A site that mixes greasy side chains with scattered charges poses a chemical problem: a binder must cover the nonpolar surface without stranding polar groups away from water. The target here, a glutaredoxin from Actinomyces, presents such a site, with methionine, leucine, alanines and aromatic rings lying among aspartates and arginines.

Target sequence: MSGYTVTVFTKPDCQQCRMTTAMLDKVGVSYTAVPIEDYRSLMDVLWAMRLLTMPLVVVRDDGQTAASIGGRCAASWLDTATAYWGGFRPDSIRHWASVIQDSRGAEAAS

Starting nanobody (VHH): QVQLVESGGGMVQPGGSLRLSCAASGFTSSNYVMSWVRRAPGKGPEWVSSIYWSTGTILYADSVKGRFTISRDNAKNTLYLQMNSLKPEDTALYYCAKLSYYEYYMRLDWGQGTQVTVSS

Residues are numbered sequentially along each chain, not by an antibody scheme. Every structure and every change in binding described here is computed, with nothing measured at the bench. Each trial makes substitutions in the current lead, initially the starting nanobody, and is judged against it.

## Trial 1: Positions 103, 104 and 107

Glu103→Gln, Tyr104→Val and Arg107→Thr all alter the binder's CDR3 loop. The Glu103 backbone hydrogen-bonds to target Arg89, and Arg107 grazes target Asp79 and Tyr84. Tyr104 rests against target Asp91 and His95, while its backbone bonds to target Ser92 and Trp96.

In summary, the prediction is a large setback. No reliable binding arrangement emerges. Losing the Tyr104 ring is a plausible cause, but the substitutions cannot be judged separately.

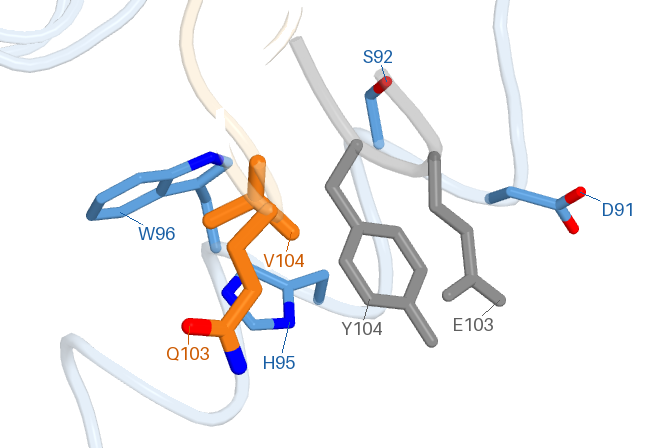
Tyr104→Val and Glu103→Gln, with old side chains in gray, new ones in orange, and target Asp91, Ser92, His95 and Trp96 in blue. Here and below, any dashes link polar atoms that lie close in one sampled model; some don't hold up in repeat predictions, and the text doesn't count them.

## Trial 2: Positions 102, 104 and 107

Tyr102→Met, Tyr104→Trp and Arg107→Ser enlarge the ring beside target His95 and replace two peripheral residues. Tyr102 only brushes target Arg89.

Predicted affinity goes down sharply, and the variant cannot be placed with confidence. Keeping position 104 aromatic is evidently not enough in this combination.

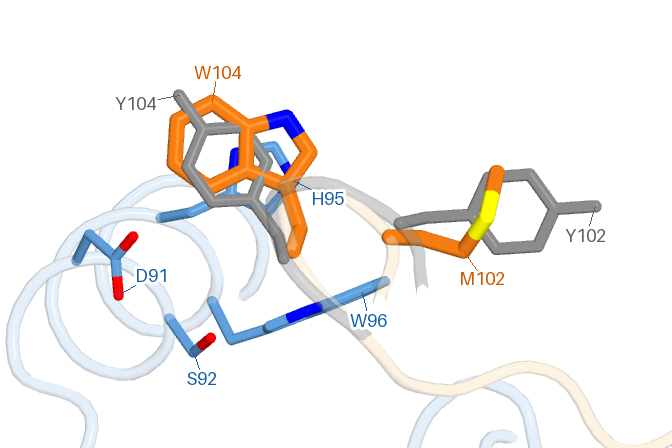
Tyr104→Trp and Tyr102→Met, with target Asp91, Ser92, His95 and Trp96.

## Trial 3: Positions 105, 106 and 108

Further along CDR3 come Tyr105→Ser, Met106→Leu and Leu108→Ile. Tyr105 lies against target Ala83, Met106 against target Leu51, Tyr84 and Trp85, and Leu108 against target Met49. The backbones of Met106 and Leu108 both hydrogen-bond to target Tyr84.

This variant is predicted to bind better and becomes the current lead, with all three substitutions carried forward. Ser105 adds a hydrogen bond to the target Tyr84 backbone, Leu106 keeps methionine's partners, and Ile108 adds packing against that same tyrosine. Elsewhere, binder Tyr101 bonds to target Arg89 and Ser92, binder Glu103 loses its bond, and binder Asp109 is no longer near the like-charged target Asp79. The new aliphatic side chains may fit the nonpolar patch better, though no single substitution can take the credit.

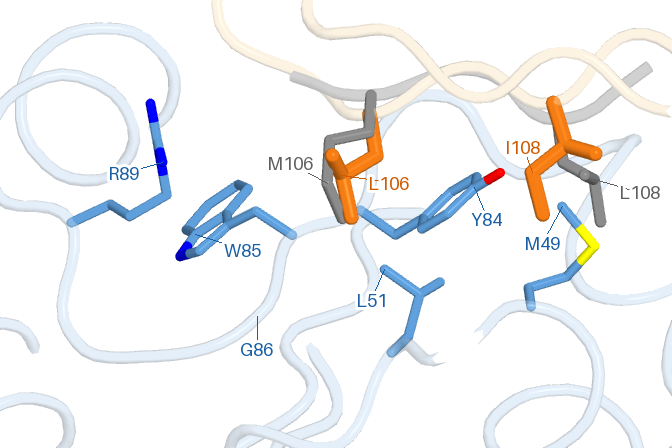
Met106→Leu and Leu108→Ile, with target Met49, Leu51, Tyr84 and Trp85.

## Trial 4: Positions 97, 104 and 108

This trial combines Ala97→Ile, Tyr104→Arg and Ile108→Tyr. Ala97, at the base of CDR3, touches target Met49, as does Ile108. Tyr104 now lies against target Asp91, Ser92 and His95.

In this mutant, modelled binding is greatly diminished, with no dependable complex to inspect. Crowding around target Met49 could be responsible, as could the loss of the ring at 104.

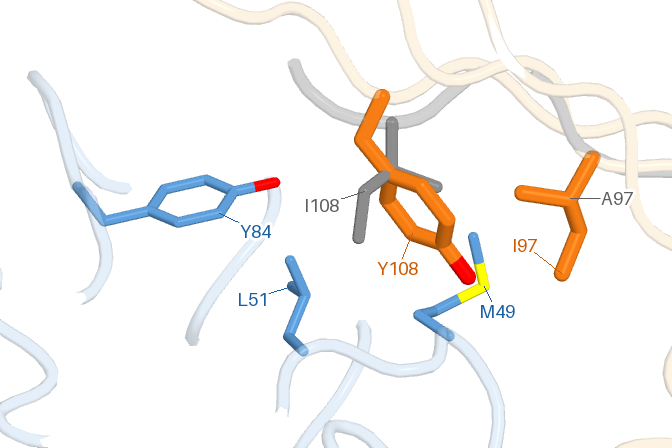
Ile108→Tyr and Ala97→Ile, overlaid on the current lead's pose, with target Met49, Leu51 and Tyr84.

## Trial 5: Asparagine at 105

Ser105→Asn replaces a small residue that touches target Ala83 and hydrogen-bonds to the backbone of target Tyr84.

Should it be adopted, the target is expected to be held far more weakly. The binder's placement becomes uncertain. Asparagine's amide may be unable to reproduce serine's bond, while offering little nonpolar surface in return. Size alone is an unlikely reason, since the starting design accommodates tyrosine here.

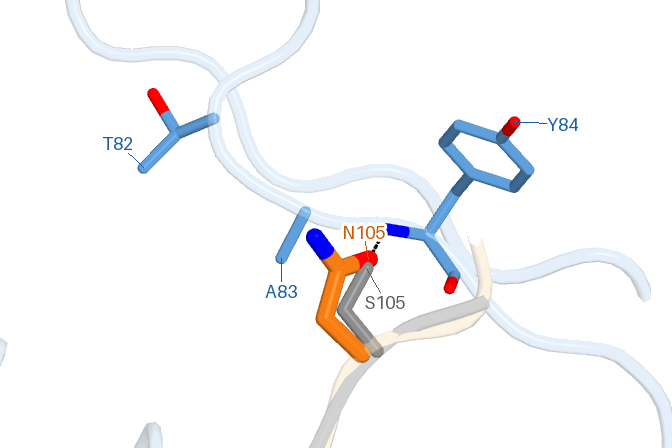
Ser105→Asn, with target Thr82, Ala83 and Tyr84.

## Trial 6: Arginine at 104

Tyr104→Arg, now on its own, puts a positive charge where the ring meets target Asp91, Ser92 and His95.

The computed verdict is a major setback, and no trustworthy arrangement results. Arginine could in principle pair with the aspartate, but a flexible charged chain seems a poor replacement for a flat ring against this helix.

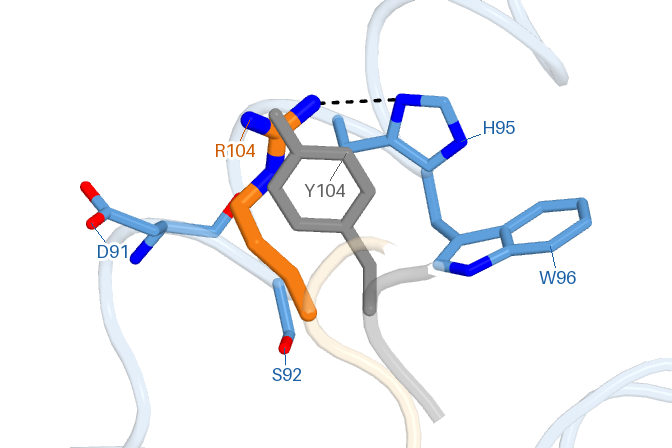
Tyr104→Arg, with target Asp91, Ser92, His95 and Trp96.

## Trial 7: Serine at 104

Tyr104→Ser keeps a hydroxyl but removes the ring that covers the same target helix.

Predicted affinity falls steeply, leaving no settled contacts to read. Serine has the backbone groups needed to bond with target Ser92 and Trp96, so the result suggests that tyrosine's side chain matters too, perhaps by holding that backbone in place.

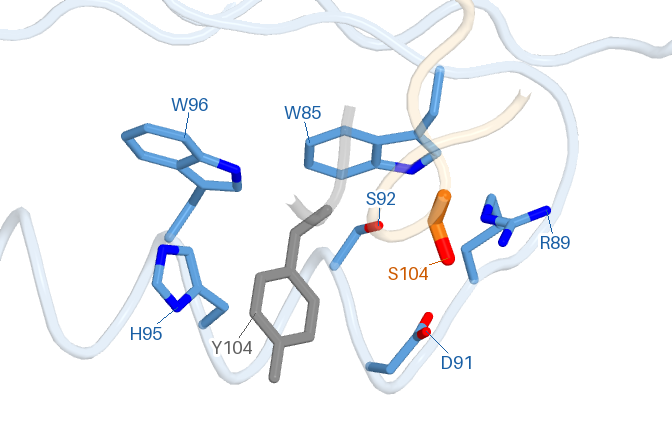
Tyr104→Ser, overlaid on the current lead's pose, with target Asp91, Ser92, His95 and Trp96.

## Trial 8: Tyrosine at 99

Leu99→Tyr enlarges a CDR3 side chain that sits against target Leu51.

The variant binds worse, according to the prediction. Tyr99 gives up that contact, instead touching target Met49 and hydrogen-bonding to its backbone. Binder Tyr101 gains contact with target Trp85 but loses its bond to target Ser92. A new hydrogen bond must repay the cost of shedding water, and this one apparently does not make up for the lost leucine pairing.

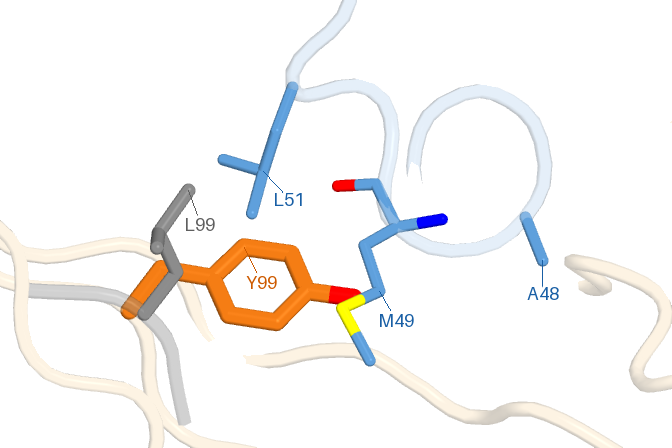
Leu99→Tyr, with target Ala48, Met49 and Leu51.

## Trial 9: Threonine at 104

Tyr104→Thr offers target Asp91, Ser92 and His95 a short, branched side chain in place of the ring they touch.

Computed binding for this mutant is severely diminished, and its position on the target is unresolved. Like serine, threonine probably lacks the reach and surface to cover the helix.

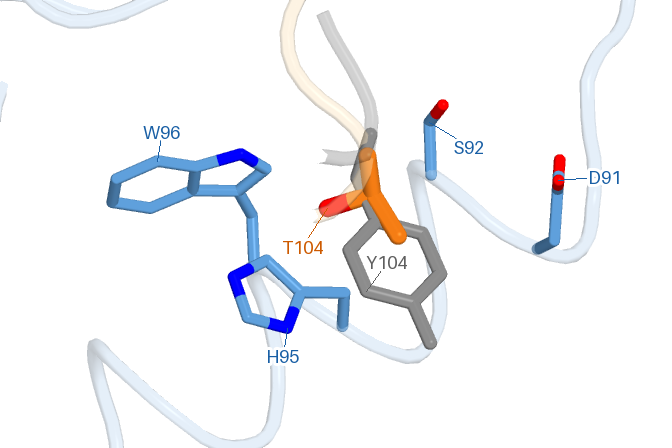
Tyr104→Thr, with target Asp91, Ser92, His95 and Trp96.

## Trial 10: Positions 101, 103 and 107

Tyr101→Gln, Glu103→Trp and Arg107→Phe arrive together. Tyr101 leans on target Arg89 and hydrogen-bonds to it and to target Ser92. Glu103 and Arg107 merely skim target Trp96 and Tyr84, respectively.

With these adopted, the modelled hold on the target would be much weaker. Gln101 retains only the bond to Arg89, Trp103 finds no steady partner, and Phe107 remains marginal. The variant seems to surrender useful contacts while adding rings that bury little against the target, though the blame cannot be apportioned.

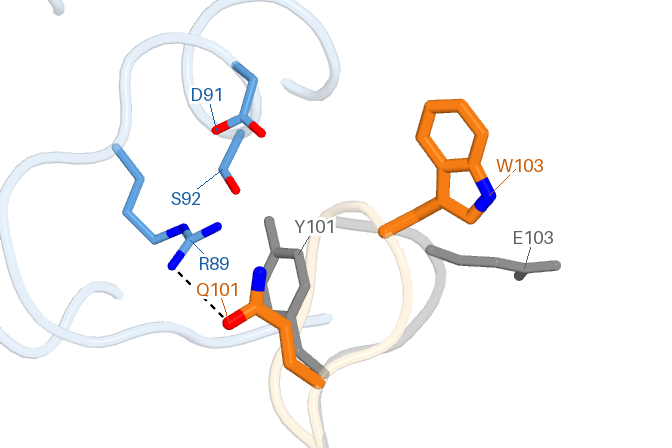
Tyr101→Gln and Glu103→Trp, with target Arg89, Asp91 and Ser92.

## Trial 11: Tyrosine at 105

Ser105→Tyr restores the starting residue, removing the serine that touches target Ala83 and bonds to the target Tyr84 backbone.

The predicted result is a large improvement, and this variant becomes the current lead. Tyr105 lies against Ala83 without serine's bond. Binder Arg107 now forms a salt bridge with target Asp79 and bonds to its backbone, while framework Trp110 meets target Ala75. Binder Tyr101 loses its contacts with target Arg89 and Ser92.

The ring may seat the loop in a way that favors these new interactions. The comparison also suggests that trial 3 gains despite its serine: an accepted group of substitutions can conceal a costly member.

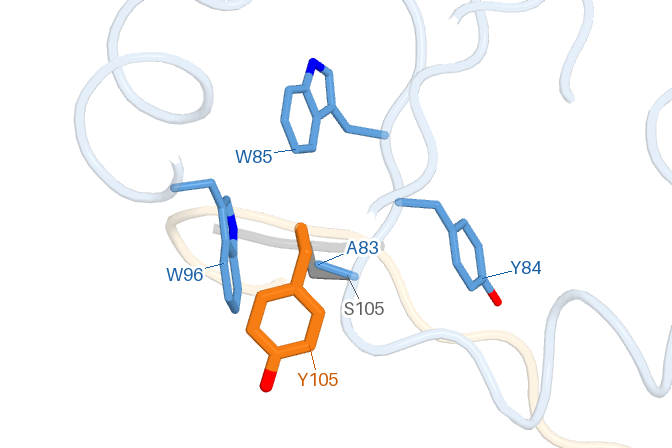
Ser105→Tyr, with target Ala83, Tyr84, Trp85 and Trp96.

## Trial 12: Positions 97, 105 and 108

Ala97→Leu, Tyr105→Leu and Ile108→Asp replace residues that together cover target Met49, Ala83 and Tyr84.

Expected affinity drops a long way, and no credible complex is found. Burying aspartate's charge beside target Met49 is a likely penalty, but added bulk at 97 and the missing ring at 105 may contribute.

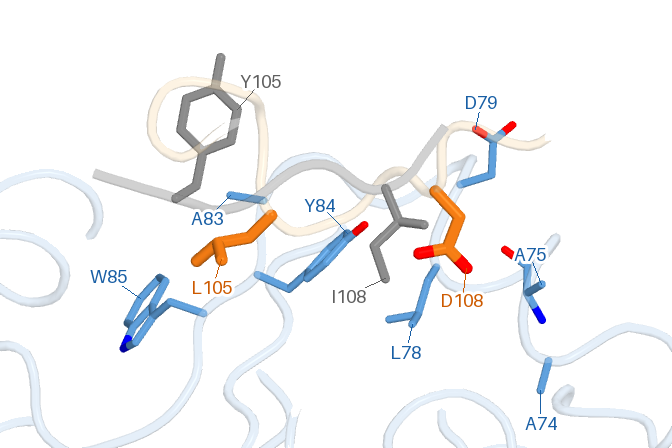
Ile108→Asp and Tyr105→Leu, overlaid on the current lead's pose, with target Asp79, Ala83, Tyr84 and Trp85.

## Trial 13: Valine at 106

Leu106→Val shortens a residue that nestles among target Leu51, Tyr84 and Trp85 and pairs backbone to backbone with that tyrosine.

The variant is modelled as binding less well. Val106 preserves the backbone bond and the packing with Tyr84, but loses Leu51 and Trp85. Valine appears too short to span this target patch, despite its similar chemistry.

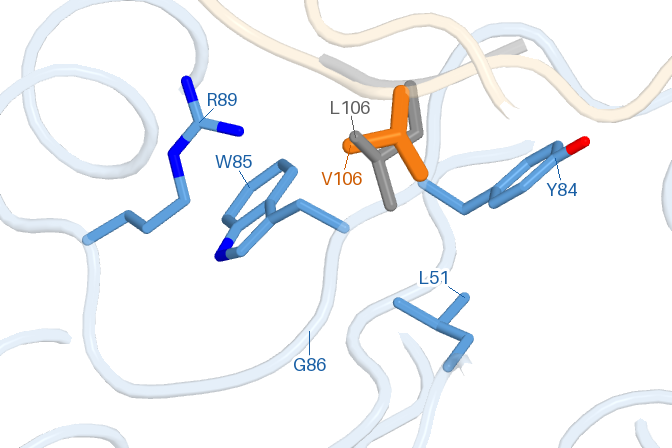
Leu106→Val, with target Leu51, Tyr84 and Trp85.

## Trial 14: Positions 35, 105 and 107

Ser35→Asp in CDR1 accompanies Tyr105→Pro and Arg107→Lys. Ser35 scarcely reaches target Met49, Tyr105 covers target Ala83, and Arg107 pairs with target Asp79.

The mutant's predicted binding is much diminished, with no clear docking geometry. Proline may distort the loop, aspartate brings charge toward a nonpolar residue, and lysine may not reproduce arginine's hydrogen bonding. Any of these could matter.

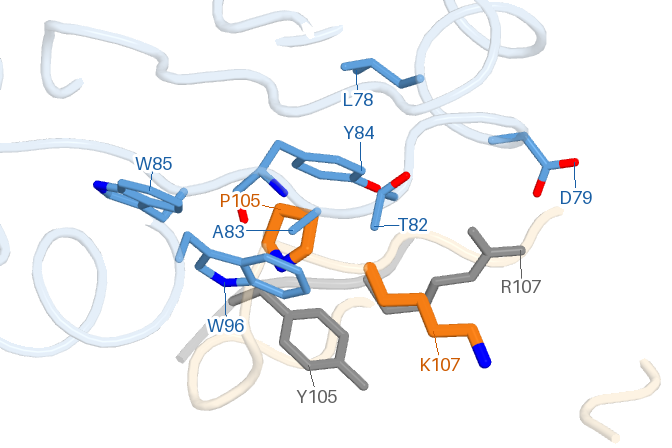
Tyr105→Pro and Arg107→Lys, overlaid on the current lead's pose, with target Asp79, Ala83 and Tyr84.

## Trial 15: Positions 104, 105 and 107

Tyr104→Gln, Tyr105→Leu and Arg107→Lys change the residues that engage the target's His95 helix, Ala83 and Asp79, respectively.

Were they adopted, the predicted grip would be far looser. The binder has no convincing placement. Removing Tyr104 could suffice, given the single substitutions there, so little can be concluded about leucine or lysine.

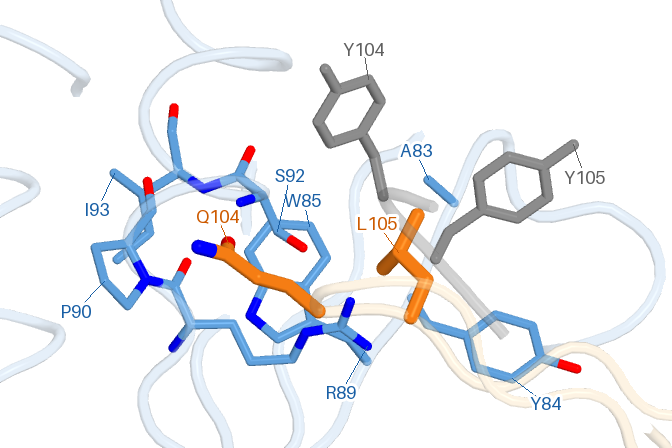
Tyr104→Gln and Tyr105→Leu, overlaid on the current lead's pose, with target Ala83, Trp85, Arg89 and Ser92.

## Trial 16: Positions 102, 103 and 108

The substitutions are Tyr102→Gly, Glu103→Tyr and Ile108→Val. Tyr102 lightly touches target Arg89, to which the Glu103 backbone again bonds in the current lead. Ile108 contacts target Met49 and Tyr84.

Overall, the computation shows a large setback. With no reliable complex, contacts cannot explain it. Glycine may loosen the loop, and valine may leave the nonpolar patch underfilled.

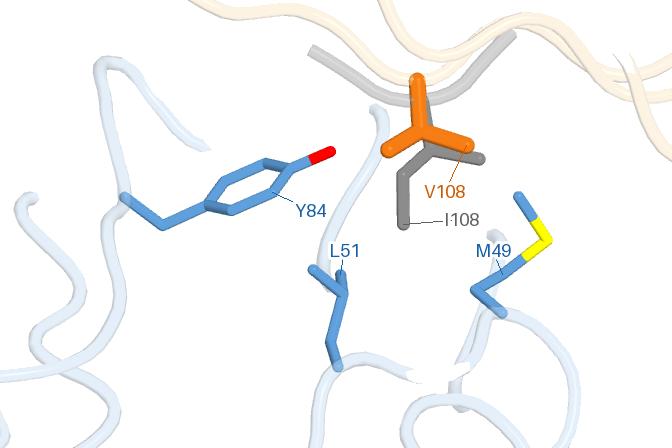
Ile108→Val, overlaid on the current lead's pose, with target Met49, Leu51 and Tyr84.

## What the target wants

The best design is the lead from trial 11: QVQLVESGGGMVQPGGSLRLSCAASGFTSSNYVMSWVRRAPGKGPEWVSSIYWSTGTILYADSVKGRFTISRDNAKNTLYLQMNSLKPEDTALYYCAKLSYYEYYLRIDWGQGTQVTVSS

It differs from the start only by Met106→Leu and Leu108→Ile. Together they give far better predicted binding and a confidently modelled interface, although their separate shares are unknown.

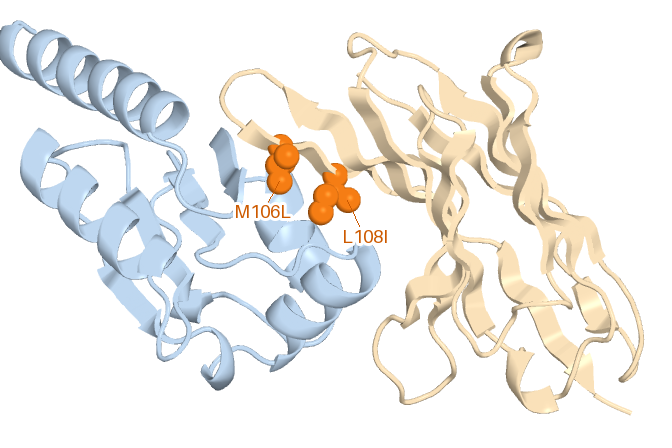
The whole final complex, with the target in pale blue, the binder in pale orange, and binder Leu106 and Ile108 as orange spheres.

The predictions favor a CDR3 that covers target Met49, Leu51, Tyr84 and Trp85 with well-fitted aliphatic side chains: leucine at 99 and 106, and isoleucine at 108. They favor tyrosine at 104 against the target's His95 helix, and tyrosine at 105 over target Ala83. Backbone hydrogen bonds from binder positions 104, 106 and 108 support this packing, and binder Arg107 supplies a salt bridge to target Asp79. The framework's Val37, Pro45, Trp47 and Trp110, never varied here, extend the interface around target Ala48, Met49 and Ala75.

The same predictions disfavor small polar residues or arginine at 104, serine or asparagine at 105, valine at 106 and tyrosine at 99. Extra bulk or negative charge near target Met49 also looks risky, though that evidence comes largely from combined substitutions. At both 99 and 105, they prefer a side chain that packs well to one that adds a hydrogen bond.